# Designing a minibinder for a Hyphomicrobiales response regulator

The target is a two-component response regulator from Hyphomicrobiales, or possibly one domain of it.

Target sequence: MTLSTRIAPHLPYLRRFSRALTGSQASGDAYVAAALEALIADVSIFPEGSSDRIGLYRLFCNLYKTASVRVPEPASEFAWEQQAARNLAHIAPLPRQAFLLVAVEGFSDKEAAEILELDDAELSRVLSVASTEISRQVATRIMIIEDEPLIAMDIEQMVESLGHEVVGIARTRDEALALYRQEKPRMVLADIQLADGSSGIDAVNEILQNDAIPVIFSPHSRNAC

Its site is mostly helical, with nonpolar Leu11, Val32, Ala33, Leu36, Leu39 and Ile40, charged Arg15, Arg19, Asp29 and Glu37, and the start of the chain, Met1 to Thr5. An 84-residue minibinder meets it with helices 1 and 2.

Starting binder: DNFEKFGLAFFTFIVRYEDYMNDHMKELIKEISDLFLYFEEEGIDDFELFKEMAEEIAEDYLSEVDEDSLTYKLIKRLLKLIRS

In silico complex, binder last:
Amino acid sequence: MTLSTRIAPHLPYLRRFSRALTGSQASGDAYVAAALEALIADVSIFPEGSSDRIGLYRLFCNLYKTASVRVPEPASEFAWEQQAARNLAHIAPLPRQAFLLVAVEGFSDKEAAEILELDDAELSRVLSVASTEISRQVATRIMIIEDEPLIAMDIEQMVESLGHEVVGIARTRDEALALYRQEKPRMVLADIQLADGSSGIDAVNEILQNDAIPVIFSPHSRNAC
Amino acid sequence: DNFEKFGLAFFTFIVRYEDYMNDHMKELIKEISDLFLYFEEEGIDDFELFKEMAEEIAEDYLSEVDEDSLTYKLIKRLLKLIRS
Repeated sequence: MTLSTRIAPHLPYLRRFSRALTGSQASGDAYVAAALEALIADVSIFPEGSSDRIGLYRLFCNLYKTASVRVPEPASEFAWEQQAARNLAHIAPLPRQAFLLVAVEGFSDKEAAEILELDDAELSRVLSVASTEISRQVATRIMIIEDEPLIAMDIEQMVESLGHEVVGIARTRDEALALYRQEKPRMVLADIQLADGSSGIDAVNEILQNDAIPVIFSPHSRNAC
Repeated sequence: DNFEKFGLAFFTFIVRYEDYMNDHMKELIKEISDLFLYFEEEGIDDFELFKEMAEEIAEDYLSEVDEDSLTYKLIKRLLKLIRS
């Protein structure tokens, strides 16, 4: 059985991995094509390993390590998709590879170590780096717009328990605008049904005129009264 | 060997162009893939026969396509690969 037939079932998954790693379809497929062209030039470079799948990914990662690739910012219709792509691009290449191999491609730690040519300690360190950086990038600096103190405290406790940072609580439109300019939050949680009815929505509308950040309206639906 | 180099070149072609392929082109790709696998499974070690049959399949598909289309250009590139 030819090498091409043996690796063919794994190529769609390698393309997915490469696209996730490089941040674009064009760059991802270019690296996979480069790996295959290297095999055309000299089939003996295919690594011996525990399986053909591991050998293919090992070949790819070796080529990726030696090649210089700039991750272009993807064209996207949605600001949050653009932000997710930029967040992944900030993870160093080796931790990013390790994370994707384990979390997305389903390799065991031992298999990922074989692919990346790392010992167990090095792999653990690299995965820890990726986990820490991903947690930092998922953590969001949040501003709360809520004029009821007990509700604001409940929201703050909930948000912080999810791993986010509350940069401040604003109770009026003017406080929200000042806090926004000072702290530059990445997300706003605004109560839709505030006591004065207009302060949260008015502040949000003005913020969105000047910035495209996510805003979540939290209904004052605890109308348990 | 010749089958190995063709197989790798063929999959390289697919990786580069799959996202531009319409259903007609994908059917062509499947027929050539099936032919390659048939030769391998049956142990047929006649690469020139493989090329002749693959070329005939690709030319049949080419004859159904407008010369100004992207698909025409893709099949022409595939034929160049088969003939090399």

All structures and effects here come from computation, and none from experiment. Each round mutates the incumbent, the best binder so far.

## Round 1: Ala9Tyr + Val15Tyr

Problem: What happens when helix 1 receives two tyrosines?

Solution: The pair is predicted to be severely damaging. Binder Val15 originally rests against target Arg15, Asp29 and Val32, while binder Ala9 grazes target Ile40. The variant has no reliable placement, perhaps because the rings need more room than these positions offer.

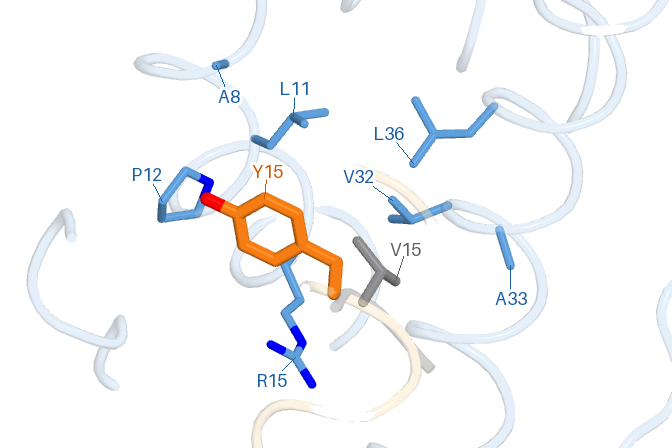
Val15Tyr near target Arg15, Val32, Ala33 and Leu36, with the old side chain gray, the new one orange and target residues blue. Each close-up shows one of several predicted models, with close polar atoms joined by dashes; some don't hold up in repeat predictions, and the text doesn't count them.

## Round 2: Ala9Ile + Arg16Val + Asp19Ser

Problem: Can helix 1 take a larger residue at 9 and give up two charges?

Solution: These mutations are expected to reduce affinity sharply, and no dependable complex emerges. In the incumbent, binder Arg16 and Asp19 form salt bridges with target Glu37 and Arg19, respectively. Neither valine nor serine can supply those charges, a plausible cost, though Ile9 may contribute.

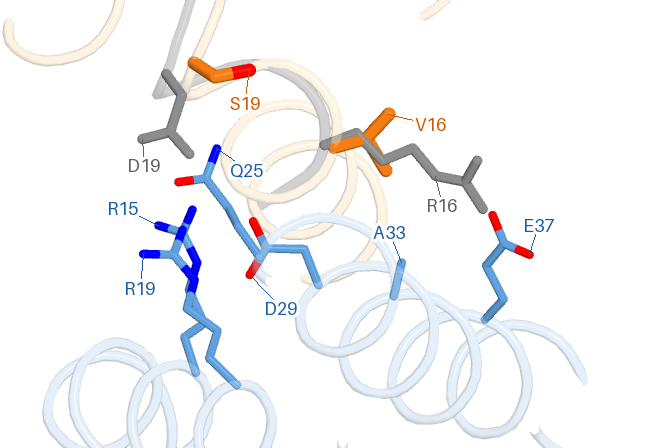
Asp19Ser and Arg16Val, laid onto the earlier pose, near target Arg19, Gln25 and Glu37.

## Round 3: Glu4Arg + Leu8Asn + Glu40Arg

Problem: How do two charge reversals and a polar residue at 8 fare?

Solution: They are predicted to be very harmful, leaving the binding mode uncertain. Binder Glu4 normally hydrogen-bonds to the backbone of target Leu3 and Ser4, and binder Glu40 to target Thr2 and Thr5. Arginine cannot accept hydrogen bonds as a carboxylate does. Asparagine is also a poor substitute for binder Leu8 against nonpolar target Leu39 and Ile40.

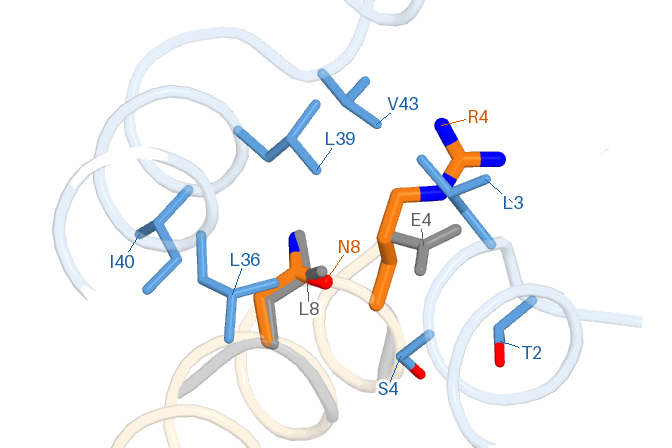
Glu4Arg and Leu8Asn, laid onto the earlier pose, near target Leu3, Ser4, Leu39 and Ile40.

## Round 4: Val15Ile + Asp19Ser + Leu37Phe

Problem: What follows from enlarging two nonpolar residues while removing an acid?

Solution: The combination is predicted to be damaging. Binder Phe37, in helix 2, gains packing against target Thr5 and Ala8. However, binder Ile15 loses target Val32, and Ser19 gives up the salt bridge to target Arg19 and the hydrogen bond to Gln25. Binder Thr12 also leaves target Leu36. The losses apparently outweigh the gain.

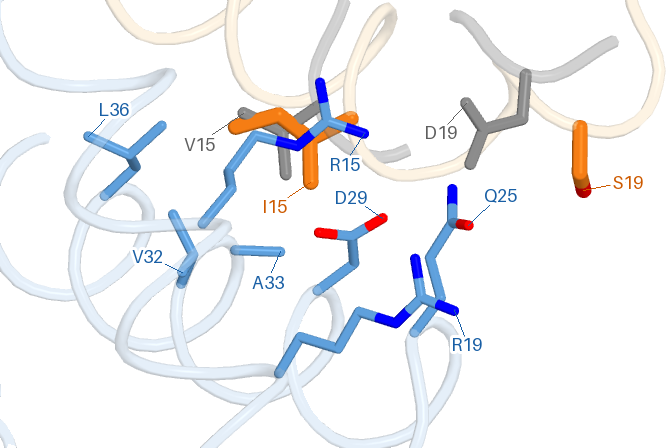
Val15Ile and Asp19Ser near target Arg15, Arg19, Gln25 and Val32.

## Round 5: Glu4Leu + Leu8Trp + Glu40Asp

Problem: Do two greasier residues in helix 1 and a shorter acid in helix 2 suit the target?

Solution: A steep fall in affinity is expected, with no trustworthy docking. Binder Leu4 lacks glutamate's hydrogen-bonding group, Trp8 may crowd target Leu39 and Ile40, and Asp40 may fall short of target Thr2 and Thr5. Any of these could be responsible.

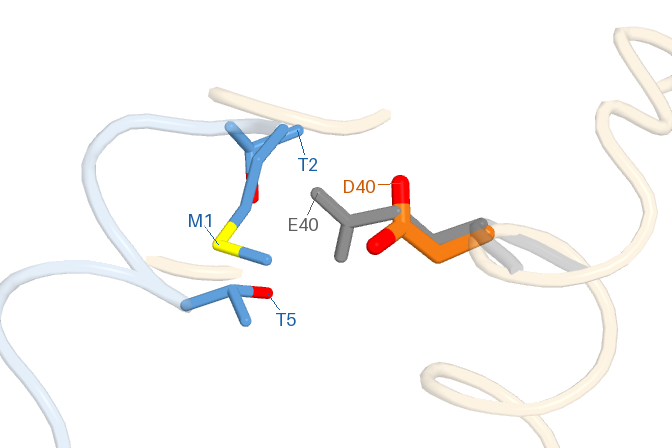
Glu40Asp, laid onto the earlier pose, near target Met1, Thr2 and Thr5.

## Round 6: Gly7Ala + Leu8Ile

Problem: How much do an added methyl group and a shifted branch matter in helix 1?

Solution: Together they are predicted to be highly damaging. Binder Gly7 only brushes target Ser4, while Leu8 lies against target Ser4, Leu39 and Ile40. Isoleucine branches closer to the backbone and may fit differently, but without a credible model of the complex the cause stays open.

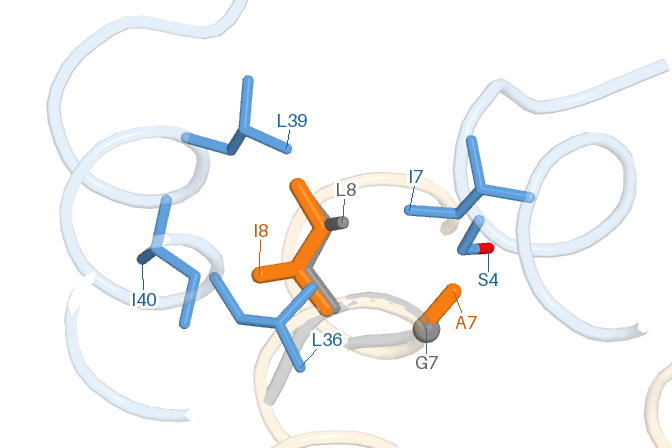
Leu8Ile and Gly7Ala, laid onto the earlier pose, near target Ser4, Leu39 and Ile40.

## Round 7: Glu64Gly + Leu70Asp

Problem: What comes of removing an acid from helix 3 and adding one to helix 4?

Solution: The exchange is predicted to be tolerated, with essentially no change. Neither binder position holds a lasting target contact before or after, which probably explains the indifference. The starting design remains the incumbent.

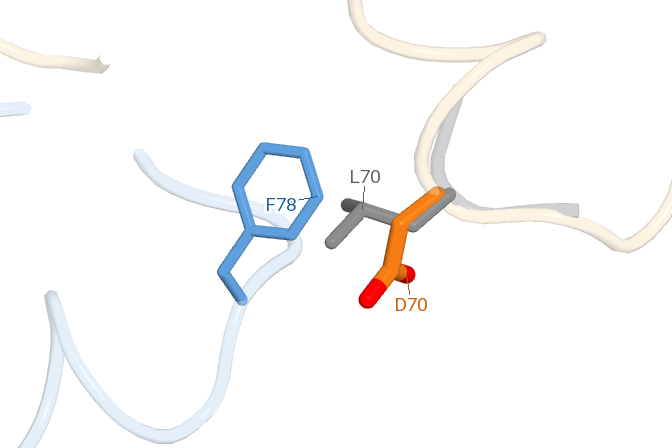
Leu70Asp and target Phe78, with the old binder laid onto the new pose.

## Round 8: Leu37Val + Glu40Pro

Problem: How does helix 2 respond to valine and proline?

Solution: The pair is expected to reduce affinity. Binder Glu40's packing and hydrogen bonds along target Met1, Thr2 and Thr5 vanish, as does Leu37's faint touch on target Thr5. Proline has no polar side chain to replace those bonds, and it may also distort the helix.

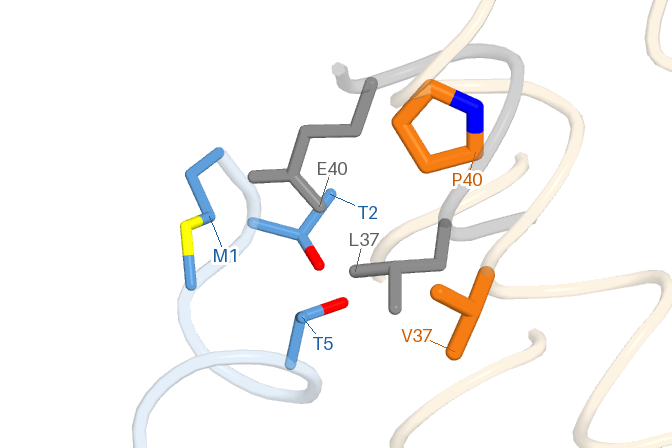
Glu40Pro and Leu37Val near target Met1, Thr2 and Thr5.

## Round 9: Phe11Gln + Glu56Asp

Problem: What if an aromatic ring in helix 1 becomes an amide, and an acid in helix 3 is shortened?

Solution: This is predicted to be strongly advantageous, and both mutations enter the incumbent. Binder Gln11 keeps phenylalanine's packing on target Ala8 and Leu11 but drops Ser4. Binder position 56 stays off the target. A slimmer, flexible side chain might let helix 1 settle better, but the contacts do not explain the gain, and neither mutation is tested alone.

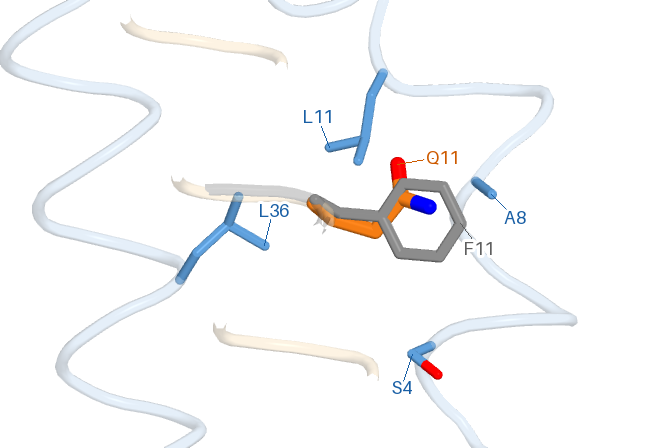
Phe11Gln near target Ser4, Ala8 and Leu11, with the old binder laid onto the new pose.

## Round 10: Leu37Glu + Glu40Leu + Lys73Phe

Problem: Can leucine and glutamate trade places in helix 2 while helix 4 gains a ring?

Solution: The set is predicted to be very harmful. Binder Leu40 still touches target Thr2 but makes none of glutamate's hydrogen bonds. Binder Glu37 does not take them over, and loses leucine's packing on target Thr5. Binder position 73 makes no steady contact either way. The acid's exact placement seems to matter.

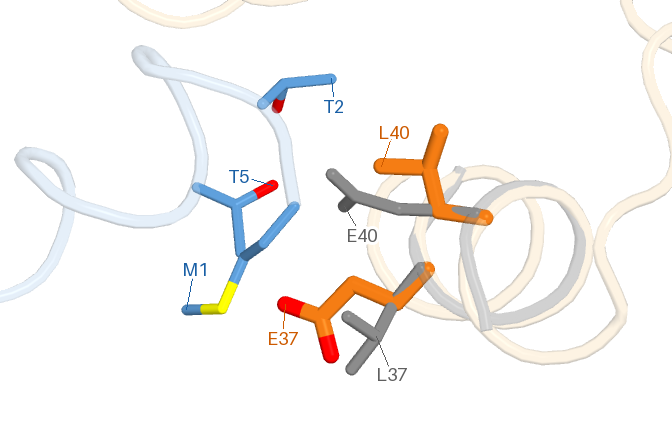
Glu40Leu and Leu37Glu near target Met1, Thr2 and Thr5.

## Round 11: Met53Gln + Leu70Asp + Leu81Ile

Problem: What do one mutation in helix 3 and two in helix 4 bring?

Solution: They are expected to enhance affinity, and all three are carried forward. Binder Asp70 now packs on target Phe78, Lys73 reaches target Glu77 and Phe78, and Val15 adds target Ala33. Binder Gln53 and Ile81, like their predecessors, stay off the target. Helix 4's hold on this loop may explain the gain, but Asp70 made no such contact in round 7 and cannot take sole credit.

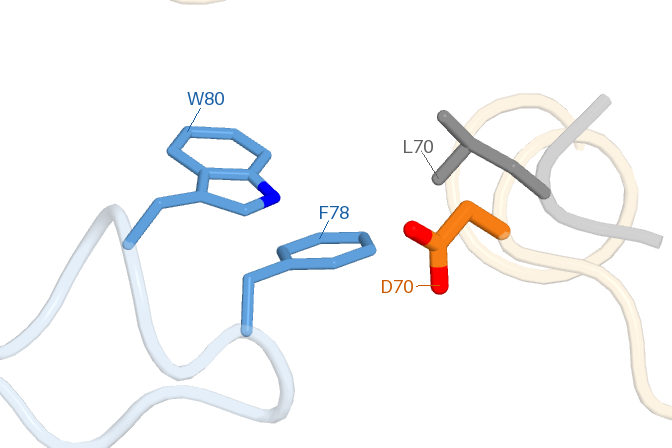
Leu70Asp near target Phe78 and Trp80.

## Round 12: Asp19Asn + Phe36Gln + Glu40Asp

Problem: How do two new amides and a shortened acid compare with the incumbent?

Solution: They are predicted to be severely damaging. Binder Asn19 hydrogen-bonds to target Asp29, removing a like-charge pairing, but forfeits salt bridges to target Arg15 and Arg19. Binder Asp40 retains only packing on target Met1, suggesting it is too short for the threonines. Binder Gln36 loses a marginal contact, and Tyr17 and Tyr20 leave target Trp80.

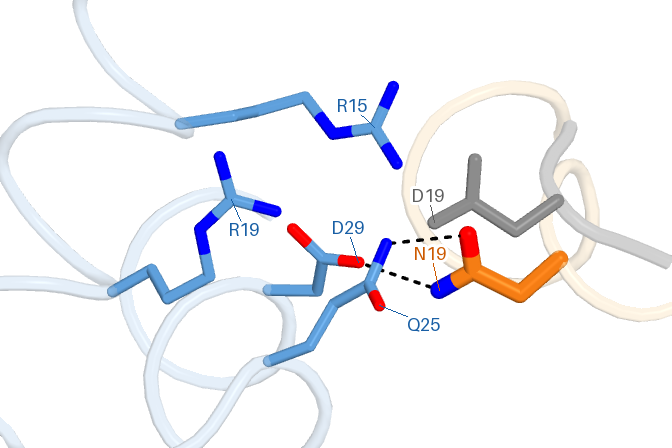
Asp19Asn among target Arg15, Arg19, Gln25 and Asp29.

## Round 13: Glu4Gln + Val15Ala + Leu74Met

Problem: What is the effect of three chemically modest substitutions in helices 1 and 4?

Solution: A large reduction in affinity is expected. Binder Gln4 loses the hydrogen bonds to the backbone of target Leu3 and Ser4, where a negative charge probably helps. Binder Ala15 merely skims target Arg15, Asp29 and Val32. Binder Met74 lacks leucine's packing on target Phe78, and binder Arg77 loses that ring too.

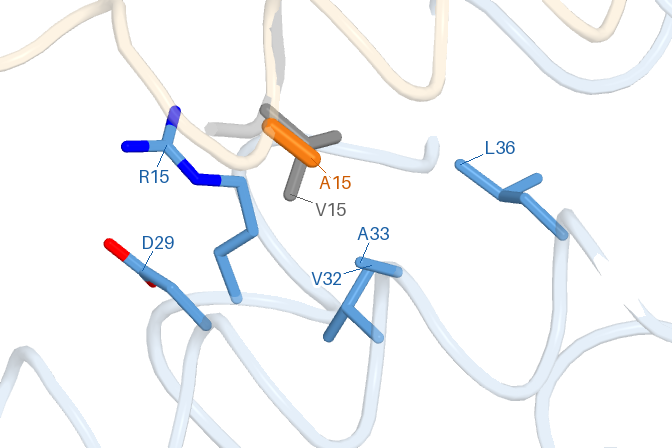
Val15Ala near target Arg15, Asp29, Val32 and Ala33.

## Round 14: Val15Ile + Tyr17Asn + Tyr20Asp

Problem: How does helix 1 fare with a larger residue at 15 and small polar residues replacing two tyrosines?

Solution: The result is predicted to be harmful. Both binder tyrosines pack on target Trp80, and Tyr17 hydrogen-bonds to target Glu81; their short replacements do neither. Binder Ile15 again loses target Val32, along with Ala33, while Asp19 loses its salt bridges. Isoleucine may be slightly too big, though the tyrosine losses could suffice.

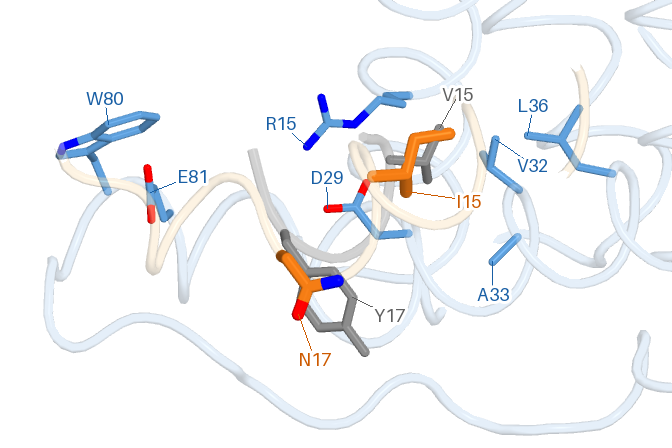
Val15Ile and Tyr17Asn near target Arg15, Val32, Trp80 and Glu81.

## Round 15: Gly7His + Thr12Trp

Problem: What happens when two small residues in helix 1 become rings?

Solution: Affinity is expected to decline. Binder His7 gains a hydrogen bond to target Ser4, and Trp12 one to target Glu37. Yet binder Arg16 switches its salt bridge from target Glu37 to Glu81, Glu4 stops packing on target Leu3, and Val15 loses its backbone hydrogen bond with target Arg15. The added bulk seems to disturb more than it supplies.

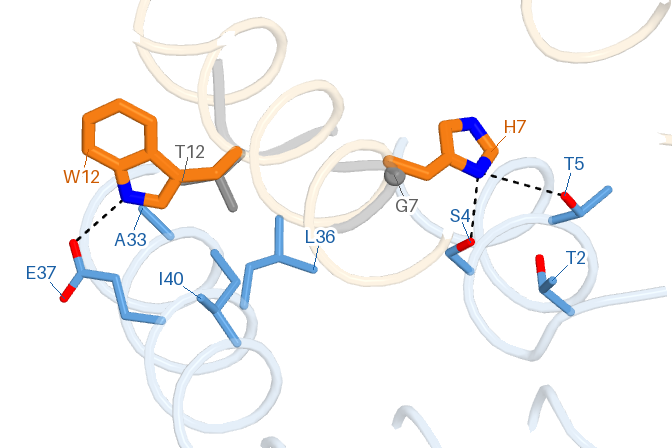
Thr12Trp and Gly7His near target Ser4, Ala33, Leu36 and Glu37.

## The final design

The best design is the incumbent from round 11, carrying Phe11Gln + Met53Gln + Glu56Asp + Leu70Asp + Leu81Ile. Its interface is modelled with confidence, and it is predicted to be far better than the start.

Final binder: DNFEKFGLAFQTFIVRYEDYMNDHMKELIKEISDLFLYFEEEGIDDFELFKEQAEDIAEDYLSEVDEDSDTYKLIKRLLKIIRS

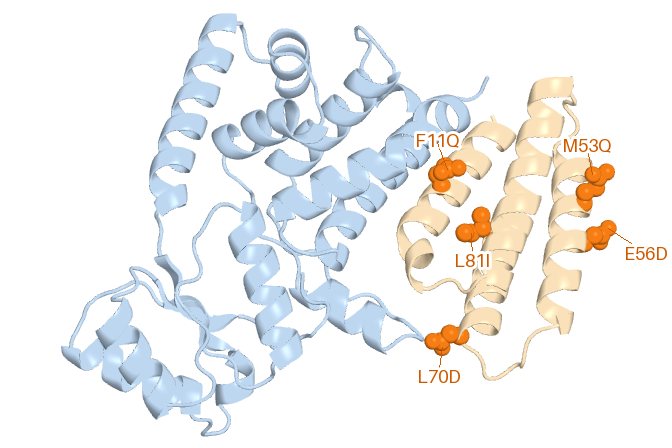
The final complex, with the target pale blue, the binder pale orange and side chains that differ from the start as orange spheres.

## What this target wants

Because mutations came in groups, preferences at single positions are inferences. The predictions favor binder glutamates at 4 and 40, hydrogen-bonding to the start of the target's chain. They also favor binder Asp19 against target Arg15 and Arg19, Glu18 against target Arg15, and Arg16 against target Glu37.

Along helix 1, they favor modest side chains: Leu8 on target Leu39 and Ile40, Gln11 on target Leu11, Thr12 on target Ala33 and Leu36, and Val15 on target Val32. Binder Tyr17 and Tyr20 supply aromatic packing on target Trp80, while binder Asp70, Lys73, Leu74 and Arg77 gather around target Phe78.

The predictions argue against altering the acids at binder positions 4, 19 and 40, resizing Val15, replacing Leu8, or adding bulk at 7, 9 and 12. They disfavor new contacts that come at the expense of the established salt bridges and hydrogen bonds.